# Side-chain preferences of a minibinder against a Pirellulales carboxypeptidase regulatory-like domain

The binder covered a face of the target formed by several strands and their neighboring loops, with hydrophobic and aromatic side chains lying among charged ones. The target was a carboxypeptidase regulatory-like domain-containing protein from Pirellulales, possibly represented here by a single domain, and the binder was a helical protein of 69 residues.

Target sequence: MARWLLIIAAALMAGCGGGDGAMQVTGVVTDAGGTPIPCEGGMILFQPATTGESTSGKHATGEVKPDGTFTMMTRIPGDGMQQGQYKVVLQLWKNYDKQELAVPKKYGDAATTPLEATVDGDHTHFEFKVEP

Starting binder sequence: SSEFRKAFLGGDKKLIAAIEKFISLMSGKPPEPAYKQILAALWAIRADKDVKDPEEEAEEIVEEFAKQQ

Predicted starting complex, target first:
Amino acid sequence: MARWLLIIAAALMAGCGGGDGAMQVTGVVTDAGGTPIPCEGGMILFQPATTGESTSGKHATGEVKPDGTFTMMTRIPGDGMQQGQYKVVLQLWKNYDKQELAVPKKYGDAATTPLEATVDGDHTHFEFKVEP
Amino acid sequence: SSEFRKAFLGGDKKLIAAIEKFISLMSGKPPEPAYKQILAALWAIRADKDVKDPEEEAEEIVEEFAKQQ
């Protein structure tokens, strides 16, 4: 009986054929010294890098909490995100009502952001050090 | 605020209607984490040029978020 259980567990992991490659991805945003940036929170977007036919992944997003932590989702909380290479777009808000950013505008545009991430089985937690 | 989410969604009337539907489904008081997360999901739809029907996708996401609450 025990030998059969091990085989069943392996088969379940192998049965997903690539349609089920969602990863649980988390991270934290800090200044260069590793300290949370004072903010009311924000949002982070992993946008698939534009490459030829080898581009993979789908846009994924997350709320960035005031302590800088985030968890990625593709559609709804908990569904994770696909493996791939991403540009990382970030908006942290010092004040939502005044619409004051806590980090430079360059992070908020895929064309100007210096942030990148490769999501795979070995890289599912990211630390982004940004200029406040 | 209504001004912030309009600016955040780039004035896209369909995405604005979707977040307003979510707020209504939550009786005008969505939990703050859910509100922030659905804004992030709609932001991803706006950013993704390959979405065939952004309005349909946004409505499906709104309904899925509401079920989780």
């Amino acid at each position: 009986m025990a030998r059969w259980l091990l085989i069943i567990a392996a088969a379940l992991m192998a049965g997903c054929g690539g349609g089920d490659g969602a990863m649980q991805v988390t991270g934290v945003v800090t200044d260069a010294g590793g300290t949370p940036i004072p903010c009311e929170g924000g949002m982070i977007l992993f946008q698939p890098a534009t490459t030829g036919e080898s581009t993979s992944g789908k846009h994924a997003t997350g709320e960035v909490k005031p302590d800088g932590t985030f968890t990625m989702m593709t559609r709804i909380p908990g569904d994770g995100m696909q493996q791939g290479q991403y540009k990382v777009v970030l908006q942290l808000w010092k004040n939502y009502d005044k619409q004051e950013l806590a980090v430079p505008k360059k992070y908020g545009d895929a064309a100007t952001t210096p942030l990148e991430a490769t999501v795979d089985g070995d890289h599912t937690h990211f630390e982004f050090k940004v200029e406040p | 605020s209504s001004e912030f989410r309009k600016a955040f969604l780039g004035g896209d009337k369909k995405l604005i209607a979707a977040i307003e539907k979510f707020i209504s489904l939550m009786s005008g008081k969505p939990p703050e984490p859910a509100y922030k997360q659905i804004l992030a999901a709609l932001w991803a739809i706006r950013a993704d040029k390959d979405v065939k029907d952004p309005e349909e996708e946004a409505e499906e996401i709104v309904e899925e978020f509401a079920k989780q609450q």

In the starting model, binder helix 3 crossed the strands bearing target M43, L45 and T61. Helix 1 lay near target W93 and Y96, and helix 4 followed the loop from target M73 to P77. All structures and binding outcomes described here were computed, and none was measured. Each design was made from and compared with its parent, the best sequence up to that point.

## Helix 3 and its surroundings

A47S was predicted to diminish binding. Binder A47 had formed a backbone hydrogen bond with target H59, and the variant could not be placed on the target with confidence. Serine has the same backbone groups, so the added hydroxyl may have been the difficulty, although the contacts did not establish this.

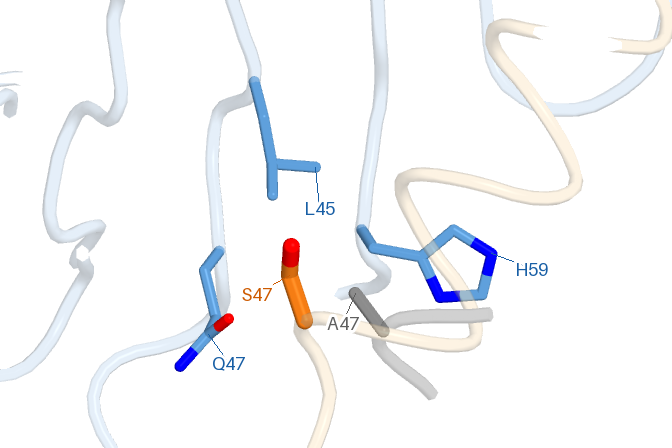
Binder A47S near target L45, Q47 and H59, with the old side chain in gray, the new one in orange and target residues in blue. Only one of the repeated predictions is pictured each time, with dashes for its possible hydrogen bonds; the text follows the consensus of the predictions, so the two can differ.

E3G + Q37F + E57W was predicted to diminish binding sharply, and gave no reliable complex. In the parent, binder E3 grazed target Q99, binder Q37 lay against target M73 and P77, and binder E57 formed a salt bridge with target R75. Tryptophan cannot supply that charge pair and glycine tends to destabilize helices, but the effects were not separated.

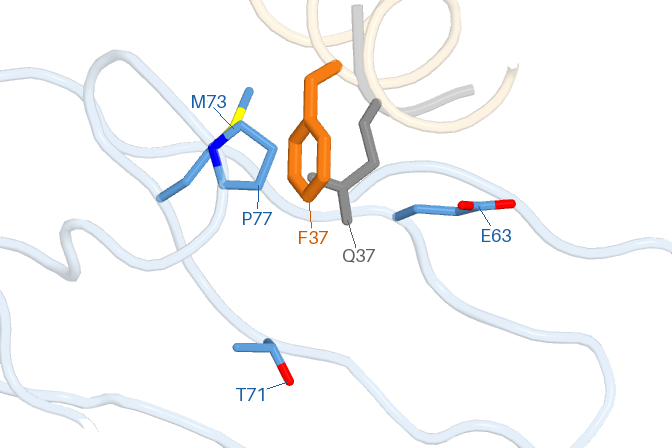
Binder Q37F beside target E63, T71, M73 and P77.

S24E, in helix 2, was predicted to boost binding. Neither serine nor glutamate made lasting contact with the target, so the interface offered no direct explanation. Glutamate generally favors helices more than serine does and may have steadied the fold. This design became the parent.

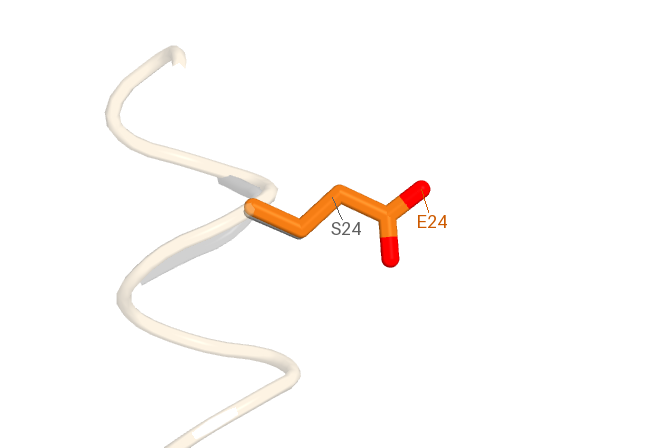
Binder S24E, with no target residue near enough to be drawn.

With L39N, predicted binding was greatly diminished. Binder L39 had rested against target M43, and the variant had no dependable bound arrangement. A polar amide is probably a poor replacement for leucine's hydrocarbon surface beside a methionine.

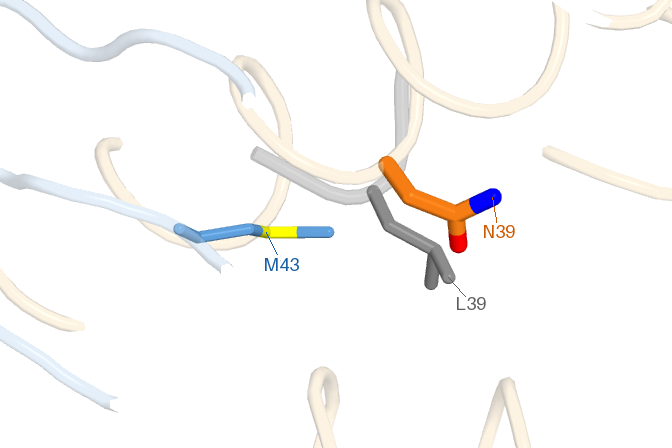
Binder L39N next to target M43.

P33K + Q37W + A40N was also predicted to diminish binding severely, leaving the binder's position uncertain. Binder P33 and Q37 had only brushed the target near E63. Binder A40 had fitted against target M43 and T61, close enough for a backbone hydrogen bond to that threonine. Asparagine may have crowded this close approach, though the other substitutions could have contributed.

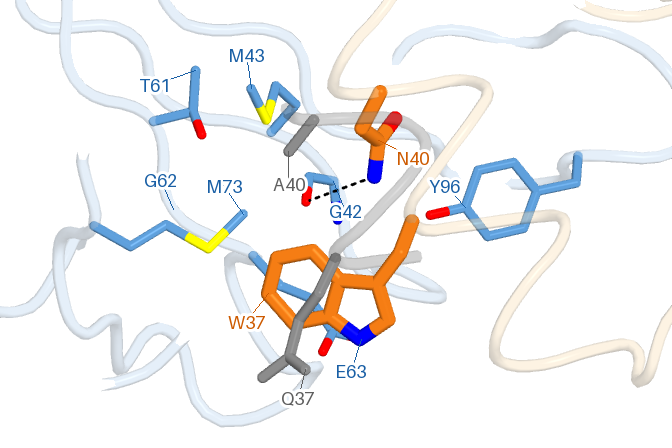
Binder A40N and Q37W among target M43, T61, G62, E63, M73 and Y96.

## The target's loops and the adjoining strand

Q68I was predicted to diminish binding substantially and yielded no trustworthy complex. Binder Q68 only skimmed target I76 and P77 in this parent, so its contacts did not account for the size of the effect. In the starting model, however, it had hydrogen-bonded to the backbone of target P77, which an isoleucine side chain cannot do.

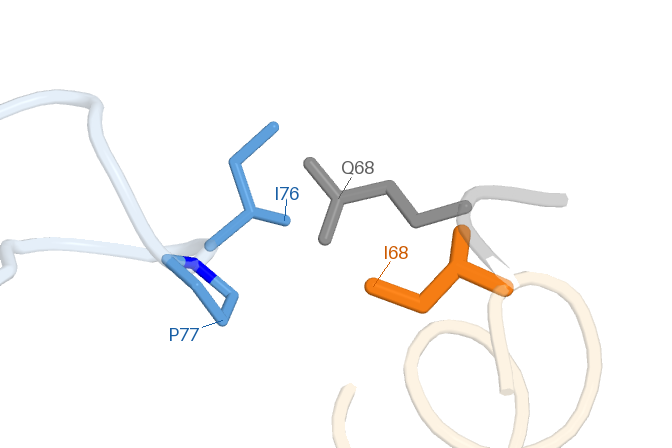
Binder Q68I beside target I76 and P77.

For I38L + K49P + I61V, the prediction was a large boost in binding. Binder position 38 had no persistent target contact before or after, and binder position 61 remained at the fringe of target R75. The light contact of binder position 49 shifted from target T51 to H59. Elsewhere, binder A40 gained contact with target G62, and binder Q68 recovered its hydrogen bond to the backbone of target P77. Small adjustments to the core and a stiffer loop may have seated the helices better, but no single substitution could be credited. All three were carried forward.

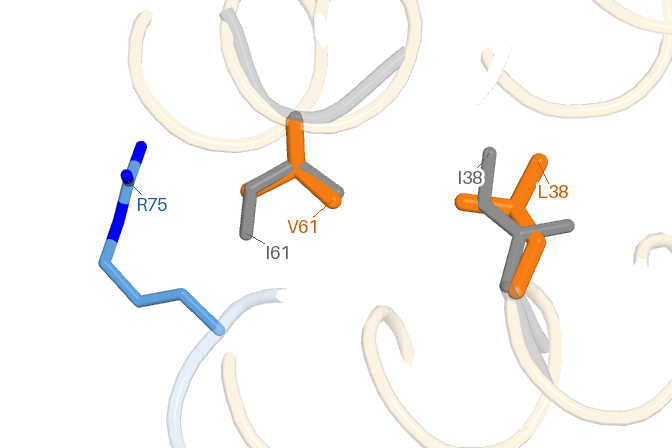
Binder I61V and I38L, shown with target R75.

E3D + A44Y + D48N was predicted to diminish binding heavily, and its bound position was unresolved. Binder E3 had been marginal to the interface, whereas binder A44 sat against target T61, and binder D48 contacted target H59 and formed a salt bridge with target K58. Tyrosine may not have fitted the space of an alanine, and asparagine lacks the charge for that bridge.

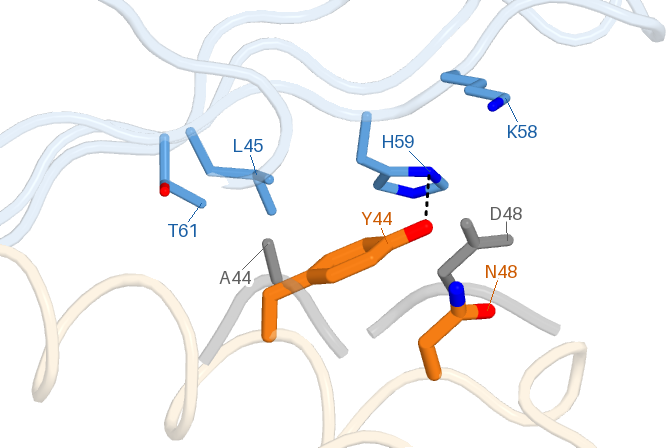
Binder A44Y and D48N near target L45, K58, H59 and T61.

Q68E greatly diminished predicted binding. The hydrogen bond from binder Q68 to the backbone of target P77 disappeared, and the glutamate only grazed target I76. Binder F4 lost target W93 and binder K36 lost target Y96. New contacts, including salt bridges from binder K36 to target E63 and binder E64 to target R75, evidently did not compensate. Glutamine can donate a hydrogen bond to a backbone carbonyl, while charged glutamate and isoleucine cannot, which could explain both results at this position.

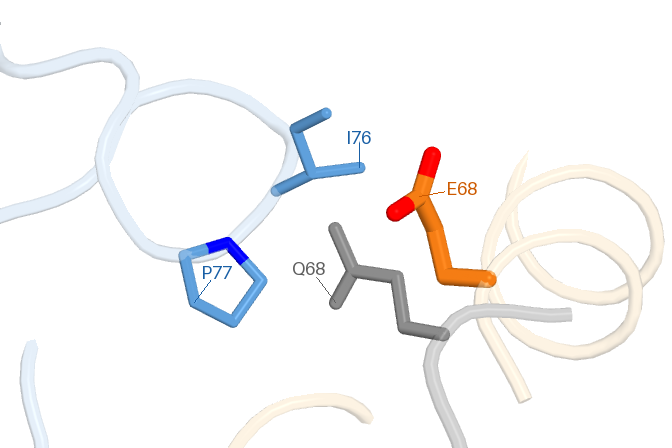
Binder Q68E alongside target I76 and P77.

P33A + A40F + E57D was predicted to diminish binding markedly, with no credible placement of the binder. Binder P33 had been peripheral, but binder A40 had nestled against target M43, T61 and G62, where a phenyl ring would probably be hard to accommodate. Aspartate kept the charge of binder E57 but shortened its reach toward target R75. The individual contributions remained unknown.

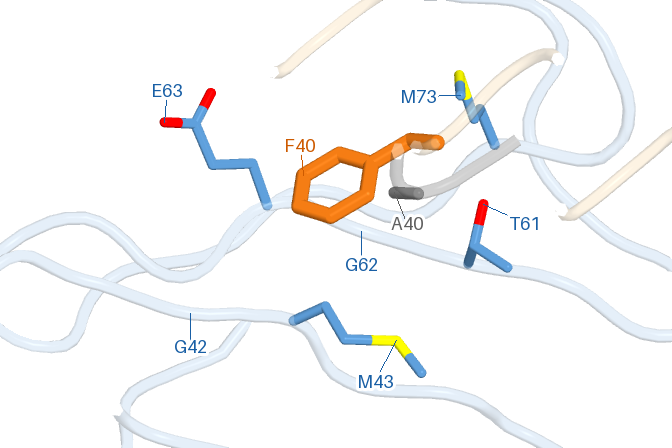
Binder A40F among target G42, M43, T61, G62, E63 and M73.

## The binder's fold and the surface around target M43

Y35E was predicted to diminish binding drastically. Binder Y35 had made no sustained contact with the target, yet the variant gave no reliable complex. Exchanging an aromatic ring for a charge may have disturbed the internal support of helix 3.

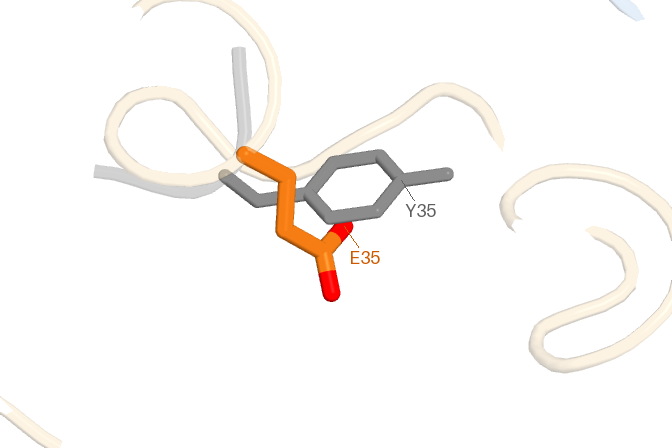
Binder Y35E, with no target residue close enough to appear.

A large drop in binding was also predicted for M26L, whose position on the target was uncertain. Binder M26, in helix 2, had no regular target partner, so the contacts did not explain the result. Branched leucine might fit the binder's own structure less well than flexible methionine.

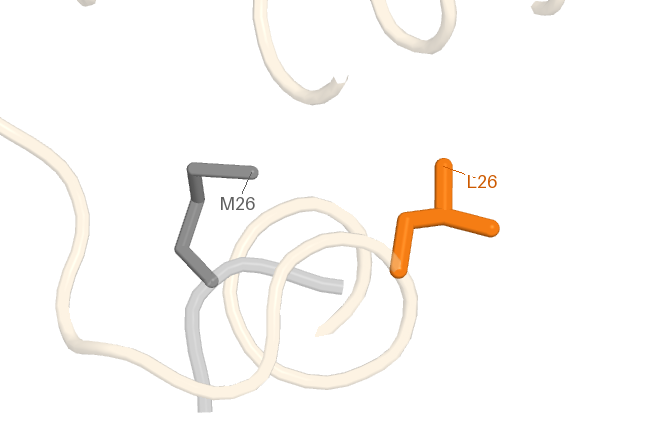
Binder M26L, with the variant laid onto the parent's pose and no target residue near enough to be drawn.

K36Y was predicted to boost binding. Like the lysine before it, binder Y36 lay against target E63 and Y96, and binder Q68 gained side-chain packing with target P77. A ring may offer target Y96 a broader and more rigid surface than a lysine chain does. The substitution was retained in the new parent.

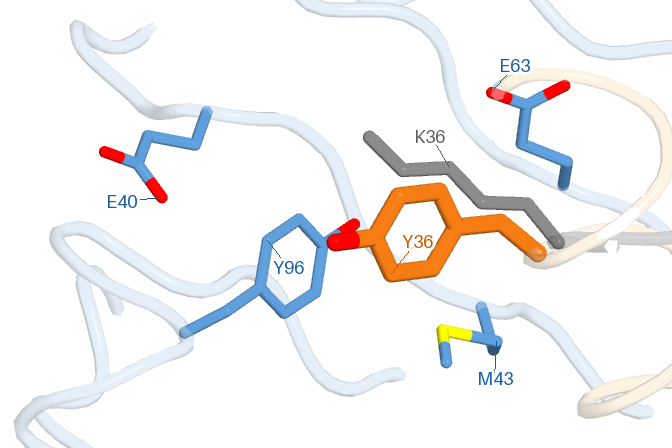
Binder K36Y near target E40, M43, E63 and Y96.

P33R + Q37A + A41L was predicted to diminish binding steeply and produced no convincing complex. All three original residues made only glancing contacts: binder P33 with target E63, binder Q37 with target E63, M73 and P77, and binder A41 with target T61, M73 and R75. These contacts explained little. Leucine may have crowded the interface, or removing proline may have altered the start of helix 3.

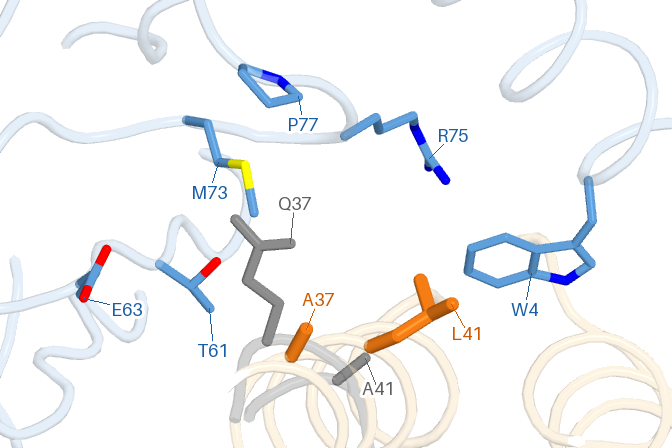
Binder A41L and Q37A near target T61, E63, M73, R75 and P77.

L39A, too, was predicted to diminish binding greatly. Where leucine had pressed against target M43, alanine scarcely reached it. Binder A40 lost its packing with target T61 and G62, and binder F4 lost target W93, although binder E3, A7 and Q37 formed new contacts. Together with L39N, this suggested that the position needed both nonpolar character and sufficient size.

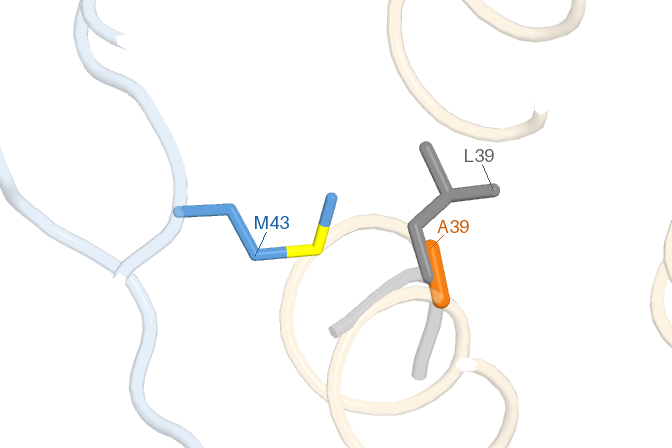
Binder L39A facing target M43.

## The flanking contacts of helices 1 and 4

F8L + E64L + F65N was predicted to diminish binding severely, and the complex could not be modelled with confidence. Binder F8 had contacted target M43, binder E64 had leaned on target I76, and binder F65 had covered target M73, I76 and P77. Placing asparagine against that hydrophobic patch was a plausible cause, but it was not tested alone.

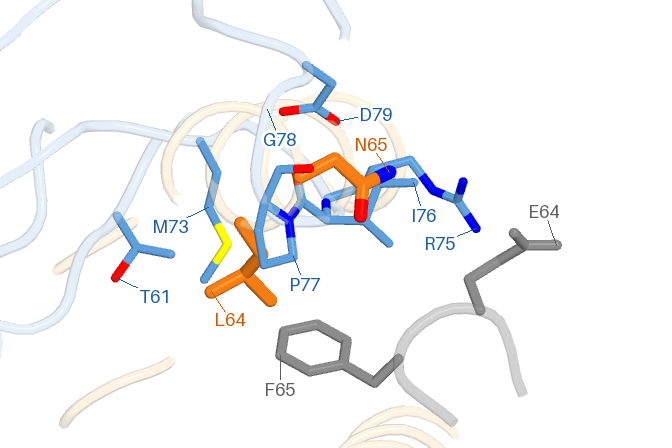
Binder F65N and E64L near target M73, R75, I76 and P77, with the variant laid onto the parent's pose.

Predicted binding was much diminished by F4Y. Binder F4 had bridged target M43, W93 and Y96, whereas tyrosine kept only the contact with target Y96. Binder S1 lost its hydrogen bond to target D97, binder Y36 lost target Y96, and binder L39 lost target M43, while binder Q37 gained target P77. The added hydroxyl may have lacked room or a polar partner, displacing the ring and its neighbors.

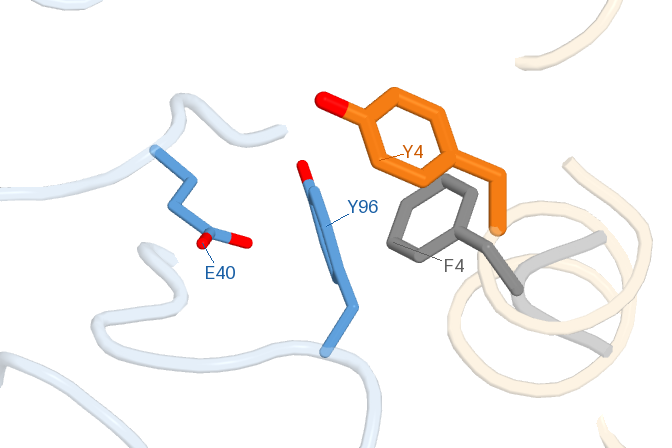
Binder F4Y near target E40 and Y96, with the parent binder laid onto the new pose.

E64Q was predicted to leave binding essentially unchanged. Glutamine rested on target I76 as glutamate had, suggesting that this contact did not depend on charge. Binder E60 lost its salt bridge with target R75, while binder D48 gained bridges to target K58 and R75, and binder I45 came against that arginine. The parent was kept.

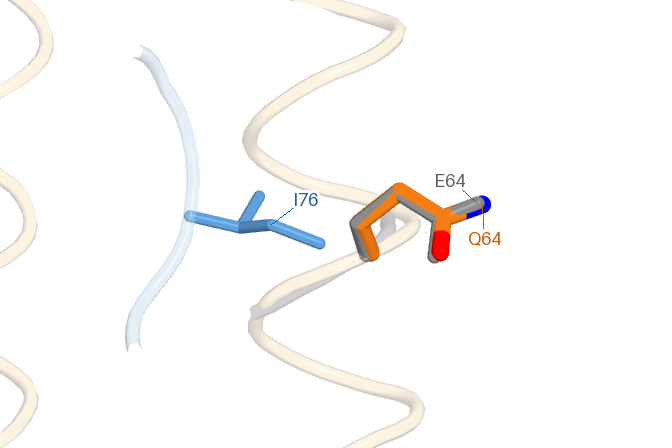
Binder E64Q against target I76.

## The complete interface

The best design overall carried S24E + K36Y + I38L + K49P + I61V. It was predicted to bind far better than the starting design, and its interface was modelled with confidence.

Final binder sequence: SSEFRKAFLGGDKKLIAAIEKFIELMSGKPPEPAYYQLLAALWAIRADPDVKDPEEEAEEVVEEFAKQQ

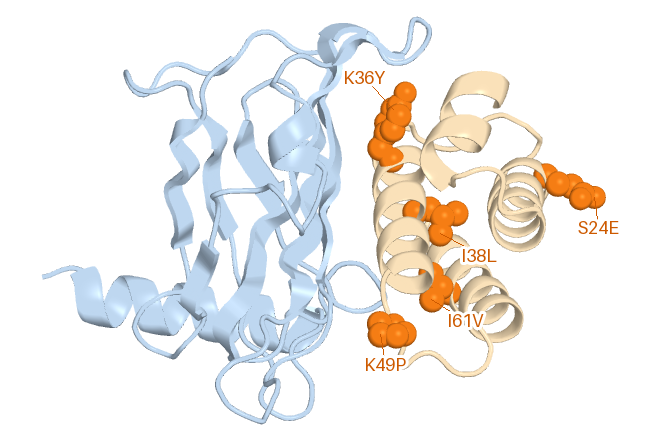
The final complex, with the target in pale blue, the binder in pale orange and side chains that differ from the start as orange spheres.

The predictions favored a hydrophobic cluster around target M43, supplied by binder F4, F8, L39 and W43. Leucine at binder position 39 was preferred to smaller or polar alternatives, and phenylalanine at position 4 to tyrosine. Binder W43 also reached target I44, L45 and V89, but was never varied. Beside target E63 and Y96, tyrosine was favored over lysine at binder position 36.

Along target H59 to G62, the models favored small side chains at binder positions 40, 44 and 47, with backbone hydrogen bonds from binder A40 to target T61 and binder A47 to target H59. Enlargement was best avoided, though only position 47 was tested alone. The loop from target M73 to P77 appeared to suit an aromatic residue at binder position 65, a hydrogen-bond-donating glutamine at 68, and acidic residues at 57 and 60 facing target R75. Of these, only Q68 was supported by single substitutions. Binder position 64 accepted either glutamate or glutamine.

Away from the contact surface, the predictions favored glutamate at binder position 24 and the combination of binder L38, P49 and V61. They argued against replacing binder M26 or Y35, which mattered despite having no lasting contact with the target.